Biochemist: The target is 8-oxo-dGTP diphosphatase from Bacillales: MFEQSKHLVAVSALVKNRDGHVLMVRTHLRSDTWELPGGFVDAGEPLDQAVCREFLEETGVVIRPLGISGVYYNERLHVLSVVFHAEYVSGEITVQPEEIVEAKFVDLVDSNLDEYIKRPHIQTRTLDAIRTERSVPYETWDL

The starting nanobody, numbered sequentially along its chain, is: EVQLVESGGGVVQPGGSLRLSCVASRILYGLYYMAWYRQTPGNQRDWLATISIDFEKGYADSVKGRFTVSRDNAKNTVYLQMNSLRPEDTALYYCRDYIGSYWGQGTLVTVSS

Predicted structure:
């Protein structure tokens, strides 16, 4: 039997509130840094559905994905990370305490990124999302 | 599915030490992030420590300096060394495969006051 190569897929999204502040989390996995909310994609799950699920589970926030701001591959861990632009729809921050240390909206700009984000690859993907004006389309279908 | 089995719990006096073990089997993707939690009746599970496959570690403030997480990748085993134990450390202790969100059955630690 031929064993197929496998990759983990992770999703996250840049979401701003009415004040233009970015929703950020600190997770138990990486409690030394802030990052965009997200997580791993389940088998058979479309990426836009996965990012919506992760936001709701981790933060209580409902979002609508608009498109992709960037795609990133971790060669060592075999993780394909996809970052969405998404709009805030509804919900008050209510963290999931088994996953999330803290969540908040941050006035995140180029000059203060280092204050919040301590890991270079997380900085890169977050900055790309902030600076990218146009999302790349993402589409799925069934039928 | 990944299967996790915790062991090493027991009864210990305040100020004592215990070492918990978590052995993983049926591994699908290398146990990249492993974590320890604990739970008292009627409460949510509290995060204690995380260790990556690269031995990067993180701790909750409540246990920092007293608990040490470690791992032996050759044995697919994660450890929690618990020192200076207090009555409030009494709980059911779980290990977790973070990415797959698989949990063990738990091992009970009782610190008598």
């Amino acid at each position: 039997m031929f064993e197929q190569s496998k990759h983990l897929v992770a999703v996250s999204a840049l979401v701003k509130n009415r004040d233009g502040h970015v929703l950020m989390v600190r997770t138990h996995l990486r409690s030394d840094t802030w990052e965009l909310p997200g997580g791993f994609v389940d088998a058979g799950e479309p990426l836009d559905q996965a990012v919506c699920r992760e936001f709701l589970e981790e933060t209580g926030v409902v979002i609508r994905p608009l498109g992709i701001s960037g795609v990133y591959y971790n060669e060592r861990l075999h993780v394909l990370s996809v970052v969405f632009h998404a709009e805030y729809v509804s919900g008050e921050i209510t963290v999931q305490p088994e996953e999330i240390v803290e969540a908040k909206f941050v006035d995140l700009v180029d000059s203060n990124l280092d204050e919040y984000i301590k890991r270079p690859h997380i900085q890169t993907r977050t900055l790309d999302a902030i600076r990218t004006e146009r999302s790349v389309p993402y589409e799925t279908w069934d039928l | 599915e990944v299967q996790l089995v915790e062991s090493g719990g027991g009864v210990v006096q305040p100020g004592g030490s215990l070492r918990l073990s978590c052995v993983a089997s049926r591994i699908l993707y290398g146990l990249y992030y492993m974590a320890w939690y604990r739970q008292t009746p009627g409460n949510q599970r509290d995060w204690l420590a995380t260790i990556s496959i690269d031995f990067e570690k993180g701790y909750a403030d409540s246990v920092k300096g007293r608990f040490t997480v470690s791992r032996d990748n050759a044995k697919n085993t994660v450890y929690l060394q618990m020192n200076s134990l207090r009555p409030e450390d009494t709980a059911l202790y779980y290990c977790r495969d973070y990415i797959g969100s698989y949990w063990g059955q738990g091992t009970l630690v009782t610190v008598s006051s």

Structural biologist: All structures and binding effects here come from computed models of the complex, not from measurements.

Biochemist: The first trial is Y32G, in the binder's CDR1. How does it fare?

Structural biologist: It is predicted to be harmful, so the starting design remains the running best. The tyrosine rests against target L77, whereas the glycine variant cannot be placed on the target with confidence. Losing that hydrophobic contact, and perhaps loosening the loop, could be responsible.

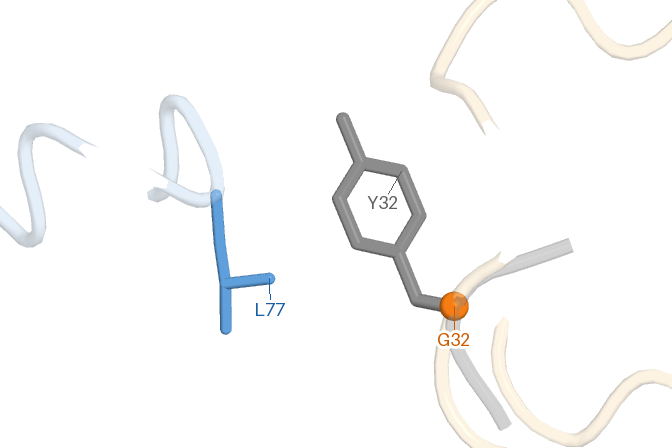
Y32G beside target L77, with the old side chain in gray, the new residue in orange and the target in blue. Each close-up shows one of several predicted models, with close polar atoms joined by dashes; the description keeps to bonds found in a majority of the models.

Biochemist: What about Y33F, next door?

Structural biologist: That is predicted to be harmless, but with no gain it is not kept. Either ring lies against target L29, which suggests the hydroxyl is dispensable here.

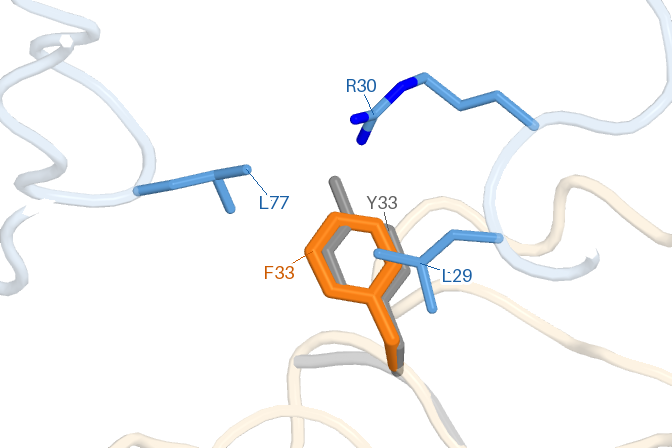
Y33F with target L29, R30 and L77.

Biochemist: And a charge at that position, Y33E?

Structural biologist: The prediction is again neutral, and Y33 stays. Glutamate still meets target L29 and adds a salt bridge to target R30. However, binder T50 loses its hydrogen bond to the backbone of target H28, and binder D54 its packing against target R76. The gains and losses may cancel.

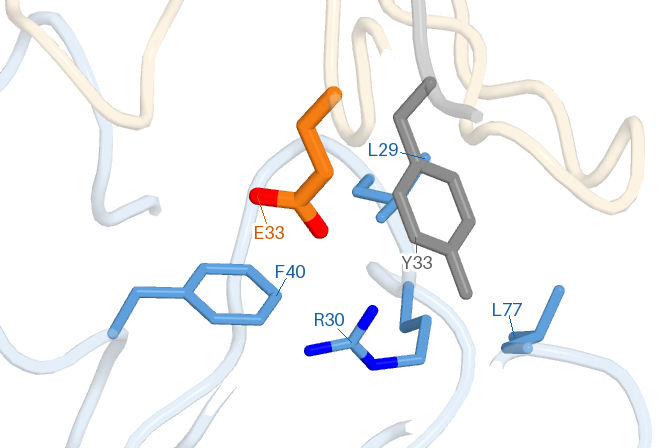
Y33E among target L29, R30, F40 and L77.

Biochemist: How does I99V do, in CDR3?

Structural biologist: It is predicted to be helpful and enters the running best. Valine, one carbon smaller, keeps isoleucine's contacts with L8 and F40, hydrophobic residues on the target's strands. Binder Y29 now reaches target L8 and binder R96 packs against target E99, although binder T50 loses its hydrogen bond. The smaller side chain may let its neighbours settle closer.

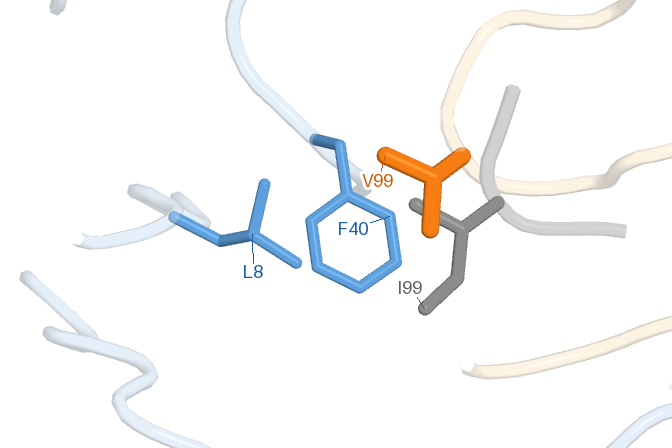
I99V with target L8 and F40.

Biochemist: What happens with D54S, in CDR2?

Structural biologist: The predicted effect is harmful, so D54 is retained. Aspartate lies against R76 in a target loop and forms a salt bridge with it. With serine, no reliable binding arrangement emerges, plausibly because a neutral hydroxyl cannot replace the charge pair.

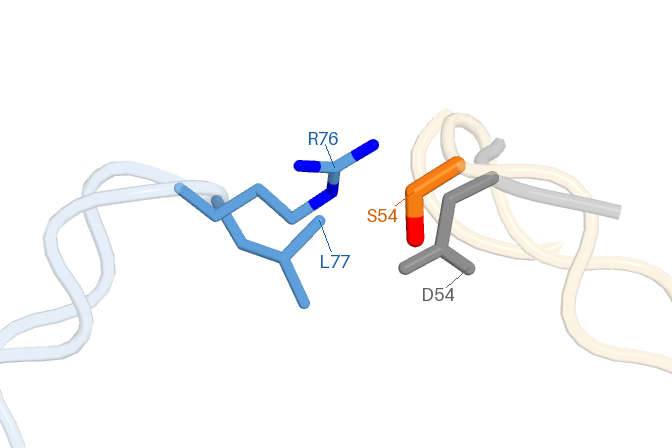
D54S near target R76 and L77.

Biochemist: Back in CDR3, what does Y98W do?

Structural biologist: This mutation is predicted to be helpful and is carried forward. In the running best, tyrosine packs only against target L29, while tryptophan extends to target H28 and E99 as well. Its broader ring system seems better able to span the gap between those target loops.

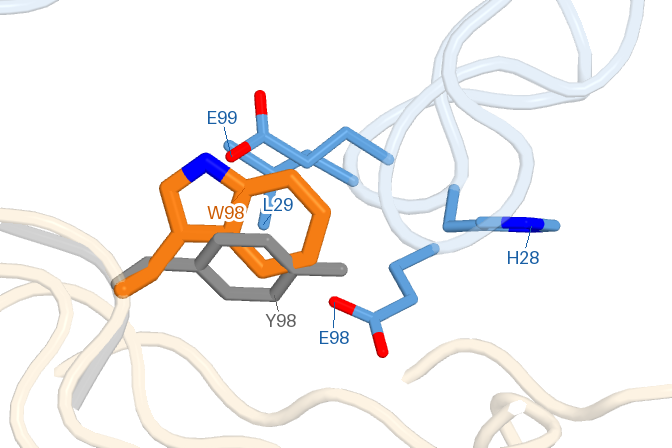
Y98W with target H28, L29, E98 and E99.

Biochemist: And Y32I, in CDR1?

Structural biologist: It is also predicted to be helpful, joining V99 and W98 in the running best. By this stage the tyrosine contacts target L8, L77 and V79 and hydrogen-bonds to the L77 backbone. Isoleucine gives up that bond and V79, keeps L8 and L77, and reaches target F40. A branched aliphatic side chain may fit this hydrophobic patch well enough to outweigh the lost bond.

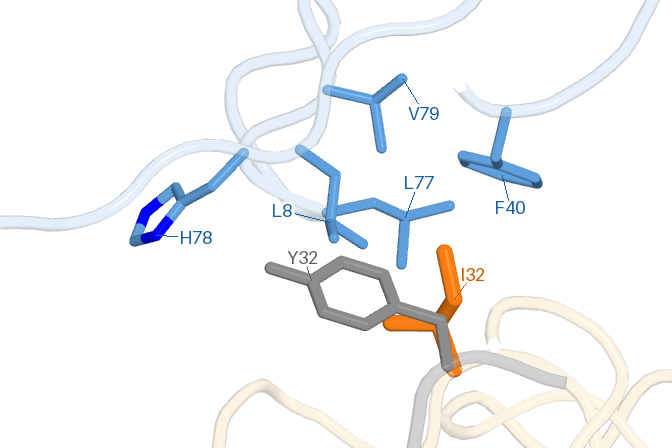
Y32I among target L8, F40, L77, H78 and V79.

Biochemist: What comes of D54E?

Structural biologist: It is predicted to be harmless, with no advantage, so aspartate stays. Glutamate preserves both the packing and the salt bridge with target R76, while binder R45 gains packing against target E98. Taken with the serine result, this suggests that charge matters more than length here.

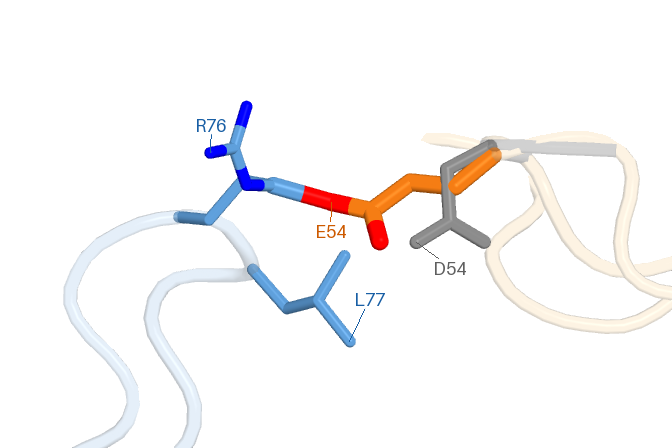
D54E beside target R76 and L77.

Biochemist: How about V99M?

Structural biologist: That is predicted to be very harmful, and valine is kept. Methionine touches the same target residues, L8 and F40, so the contacts alone do not explain the drop. A longer, more flexible chain may fit poorly where compact valine sits well.

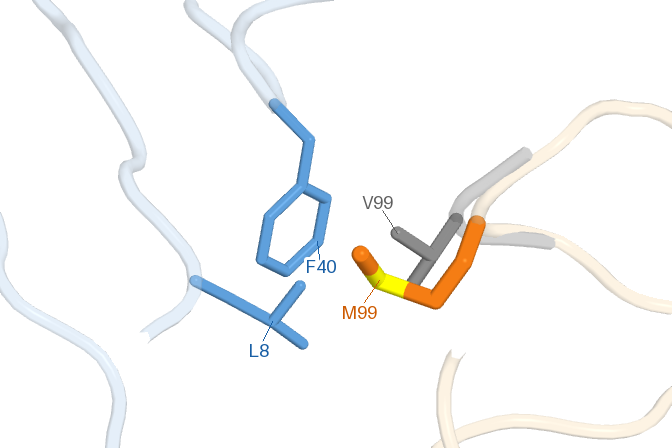
V99M with target L8 and F40.

Biochemist: And an aromatic there, V99Y?

Structural biologist: It too is predicted to be strongly harmful, leaving the running best unchanged. Like valine, tyrosine meets target L8 and F40. Since isoleucine, methionine and tyrosine all rank below valine, I infer that room at this position is limited.

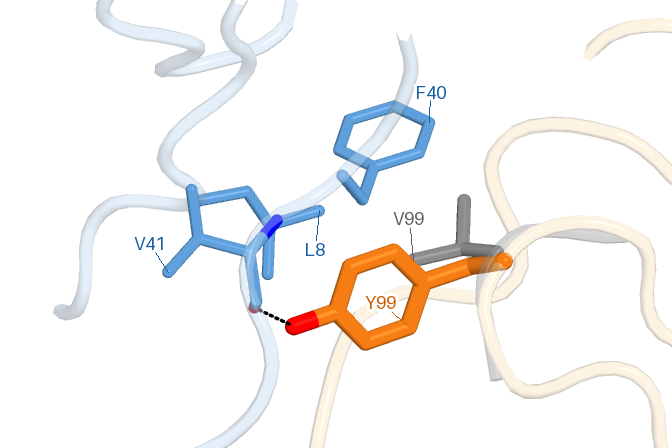
V99Y near target L8, F40 and V41.

Biochemist: What does E56Y do in CDR2?

Structural biologist: It is predicted to be harmful and is dropped. Glutamate forms a salt bridge with target R119, whereas tyrosine finds no lasting partner. Binder T50 regains its hydrogen bond to the target H28 backbone, but that apparently cannot make up for the lost charge pair.

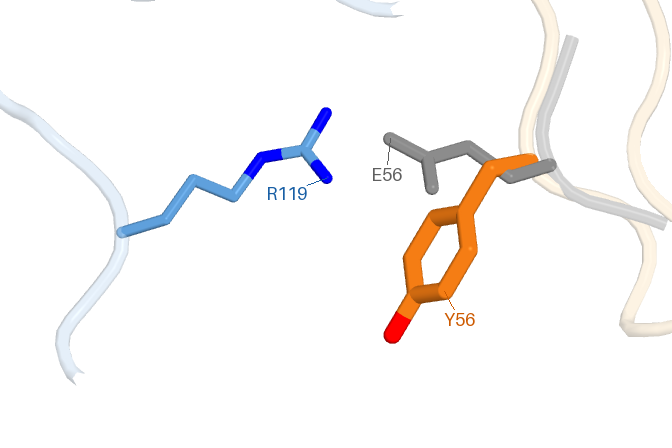
E56Y with target R119.

Biochemist: Where does I32A land?

Structural biologist: Far below the running best: it is predicted to be very harmful, so I32 stays. Isoleucine covers target L8, F40 and L77, while alanine only grazes L8. Binder Y33 picks up contact with target L77 without rescuing the design. As with glycine, there is probably too little side chain to cover the patch.

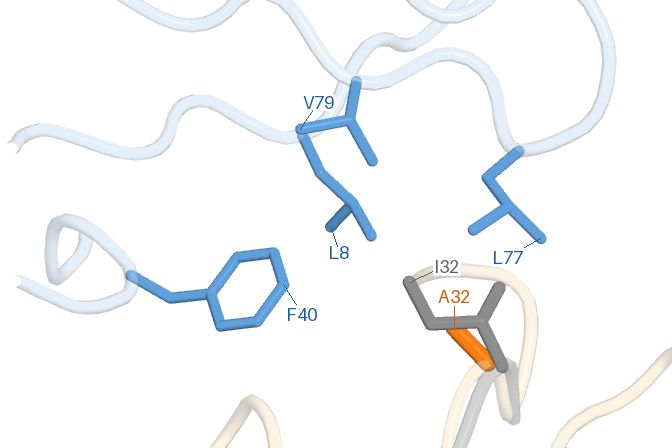
I32A among target L8, F40, L77 and V79.

Biochemist: What about L28Y/Y29R/G58N, which changes CDR1 and CDR2 together?

Structural biologist: The combination is predicted to be helpful and becomes the running best. In CDR1, binder L28 only brushes target K6, and Y28 has no stable contact. Binder R29 lies against target L8, as Y29 does before it. In CDR2, where glycine has no steady partner, binder N58 hydrogen-bonds to target S31 and the target H28 backbone, and binder T50 recovers its own bond to that backbone. An amide suits these polar groups and may explain the gain, but none of these mutations is tested alone, so the credit cannot be assigned.

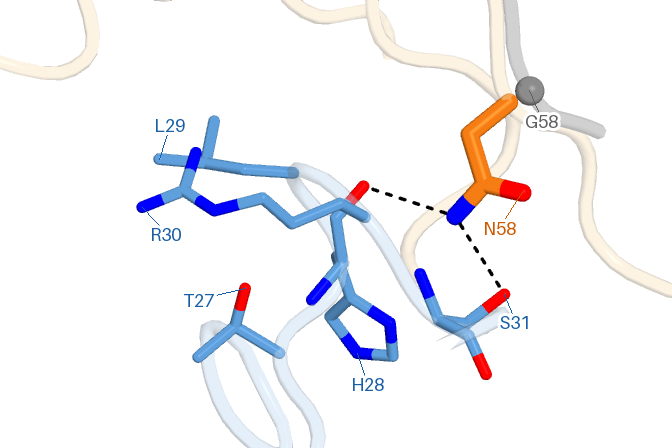
G58N with target T27, H28, L29, R30 and S31.

Biochemist: How does S101L fare, in CDR3?

Structural biologist: The mutation is predicted to be harmful, and serine remains. Both residues make only glancing contact with target E99, so the contacts offer no clear explanation.

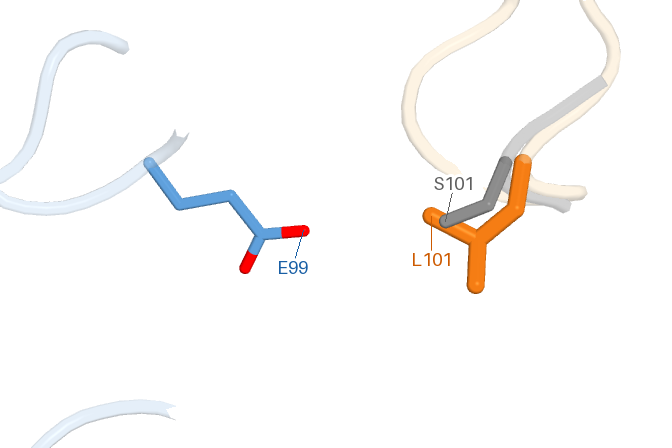
S101L beside target E99.

Biochemist: And W98I/V99M/S101Y, all in CDR3?

Structural biologist: Together they are predicted to be severely harmful, and none is kept. In the running best, W98 sits against target H28, L29 and E99, V99 meets target L8 and F40, and S101 skims target E99. The mutant yields no trustworthy model of the complex, so its contacts cannot be read. V99M is very unfavorable alone and probably contributes, but the effects of the other mutations cannot be separated.

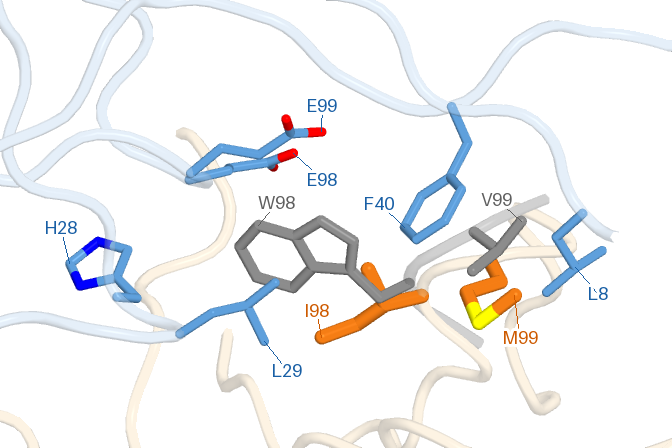
W98I/V99M with target L8, H28, L29, F40, E98 and E99.

Biochemist: Which design comes out best overall?

Structural biologist: The one carrying L28Y/Y29R/Y32I/G58N/Y98W/I99V. It ranks far above the start, and its interface is predicted with confidence. Its sequence is: EVQLVESGGGVVQPGGSLRLSCVASRIYRGLIYMAWYRQTPGNQRDWLATISIDFEKNYADSVKGRFTVSRDNAKNTVYLQMNSLRPEDTALYYCRDWVGSYWGQGTLVTVSS

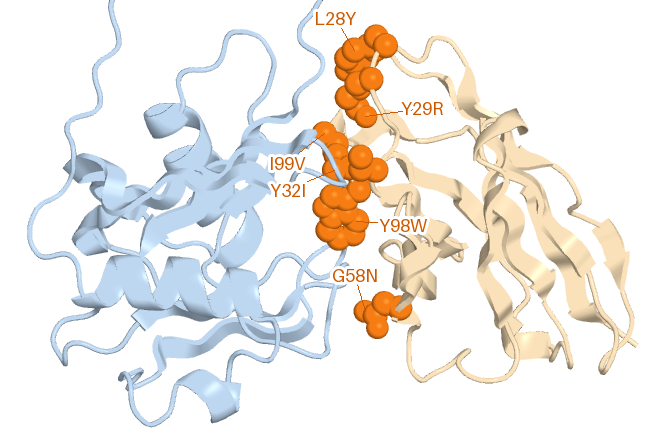
The whole final complex, with the target in pale blue, the binder in pale orange and side chains that differ from the start as orange spheres.

Biochemist: So what does this target want from a binder?

Structural biologist: The predictions favor hydrophobic side chains of well-matched size over target L8 and F40: isoleucine at binder position 32 and valine at 99. Beside them, they favor a broad aromatic at 98, where tryptophan spans target H28, L29 and E99. Binder position 33 also meets target L29 but is more tolerant, accepting phenylalanine or glutamate in the starting design.

Around that core, they favor complementary charges, with aspartate or glutamate at binder 54 facing target R76 and glutamate at 56 facing target R119. The final model also pairs binder R45 and R96 with target E98 and E99, respectively. Binder framework residues Y37 and W103 rest against target E98, and binder W47 against target H28, whose backbone hydrogen-bonds with binder T50 and N58. No trial isolates these additional contacts, so their importance is less certain.

The predictions argue against shrinking binder position 32 to alanine or glycine, enlarging 99 beyond valine, putting leucine at 101, or removing the negative charge at 54 or 56.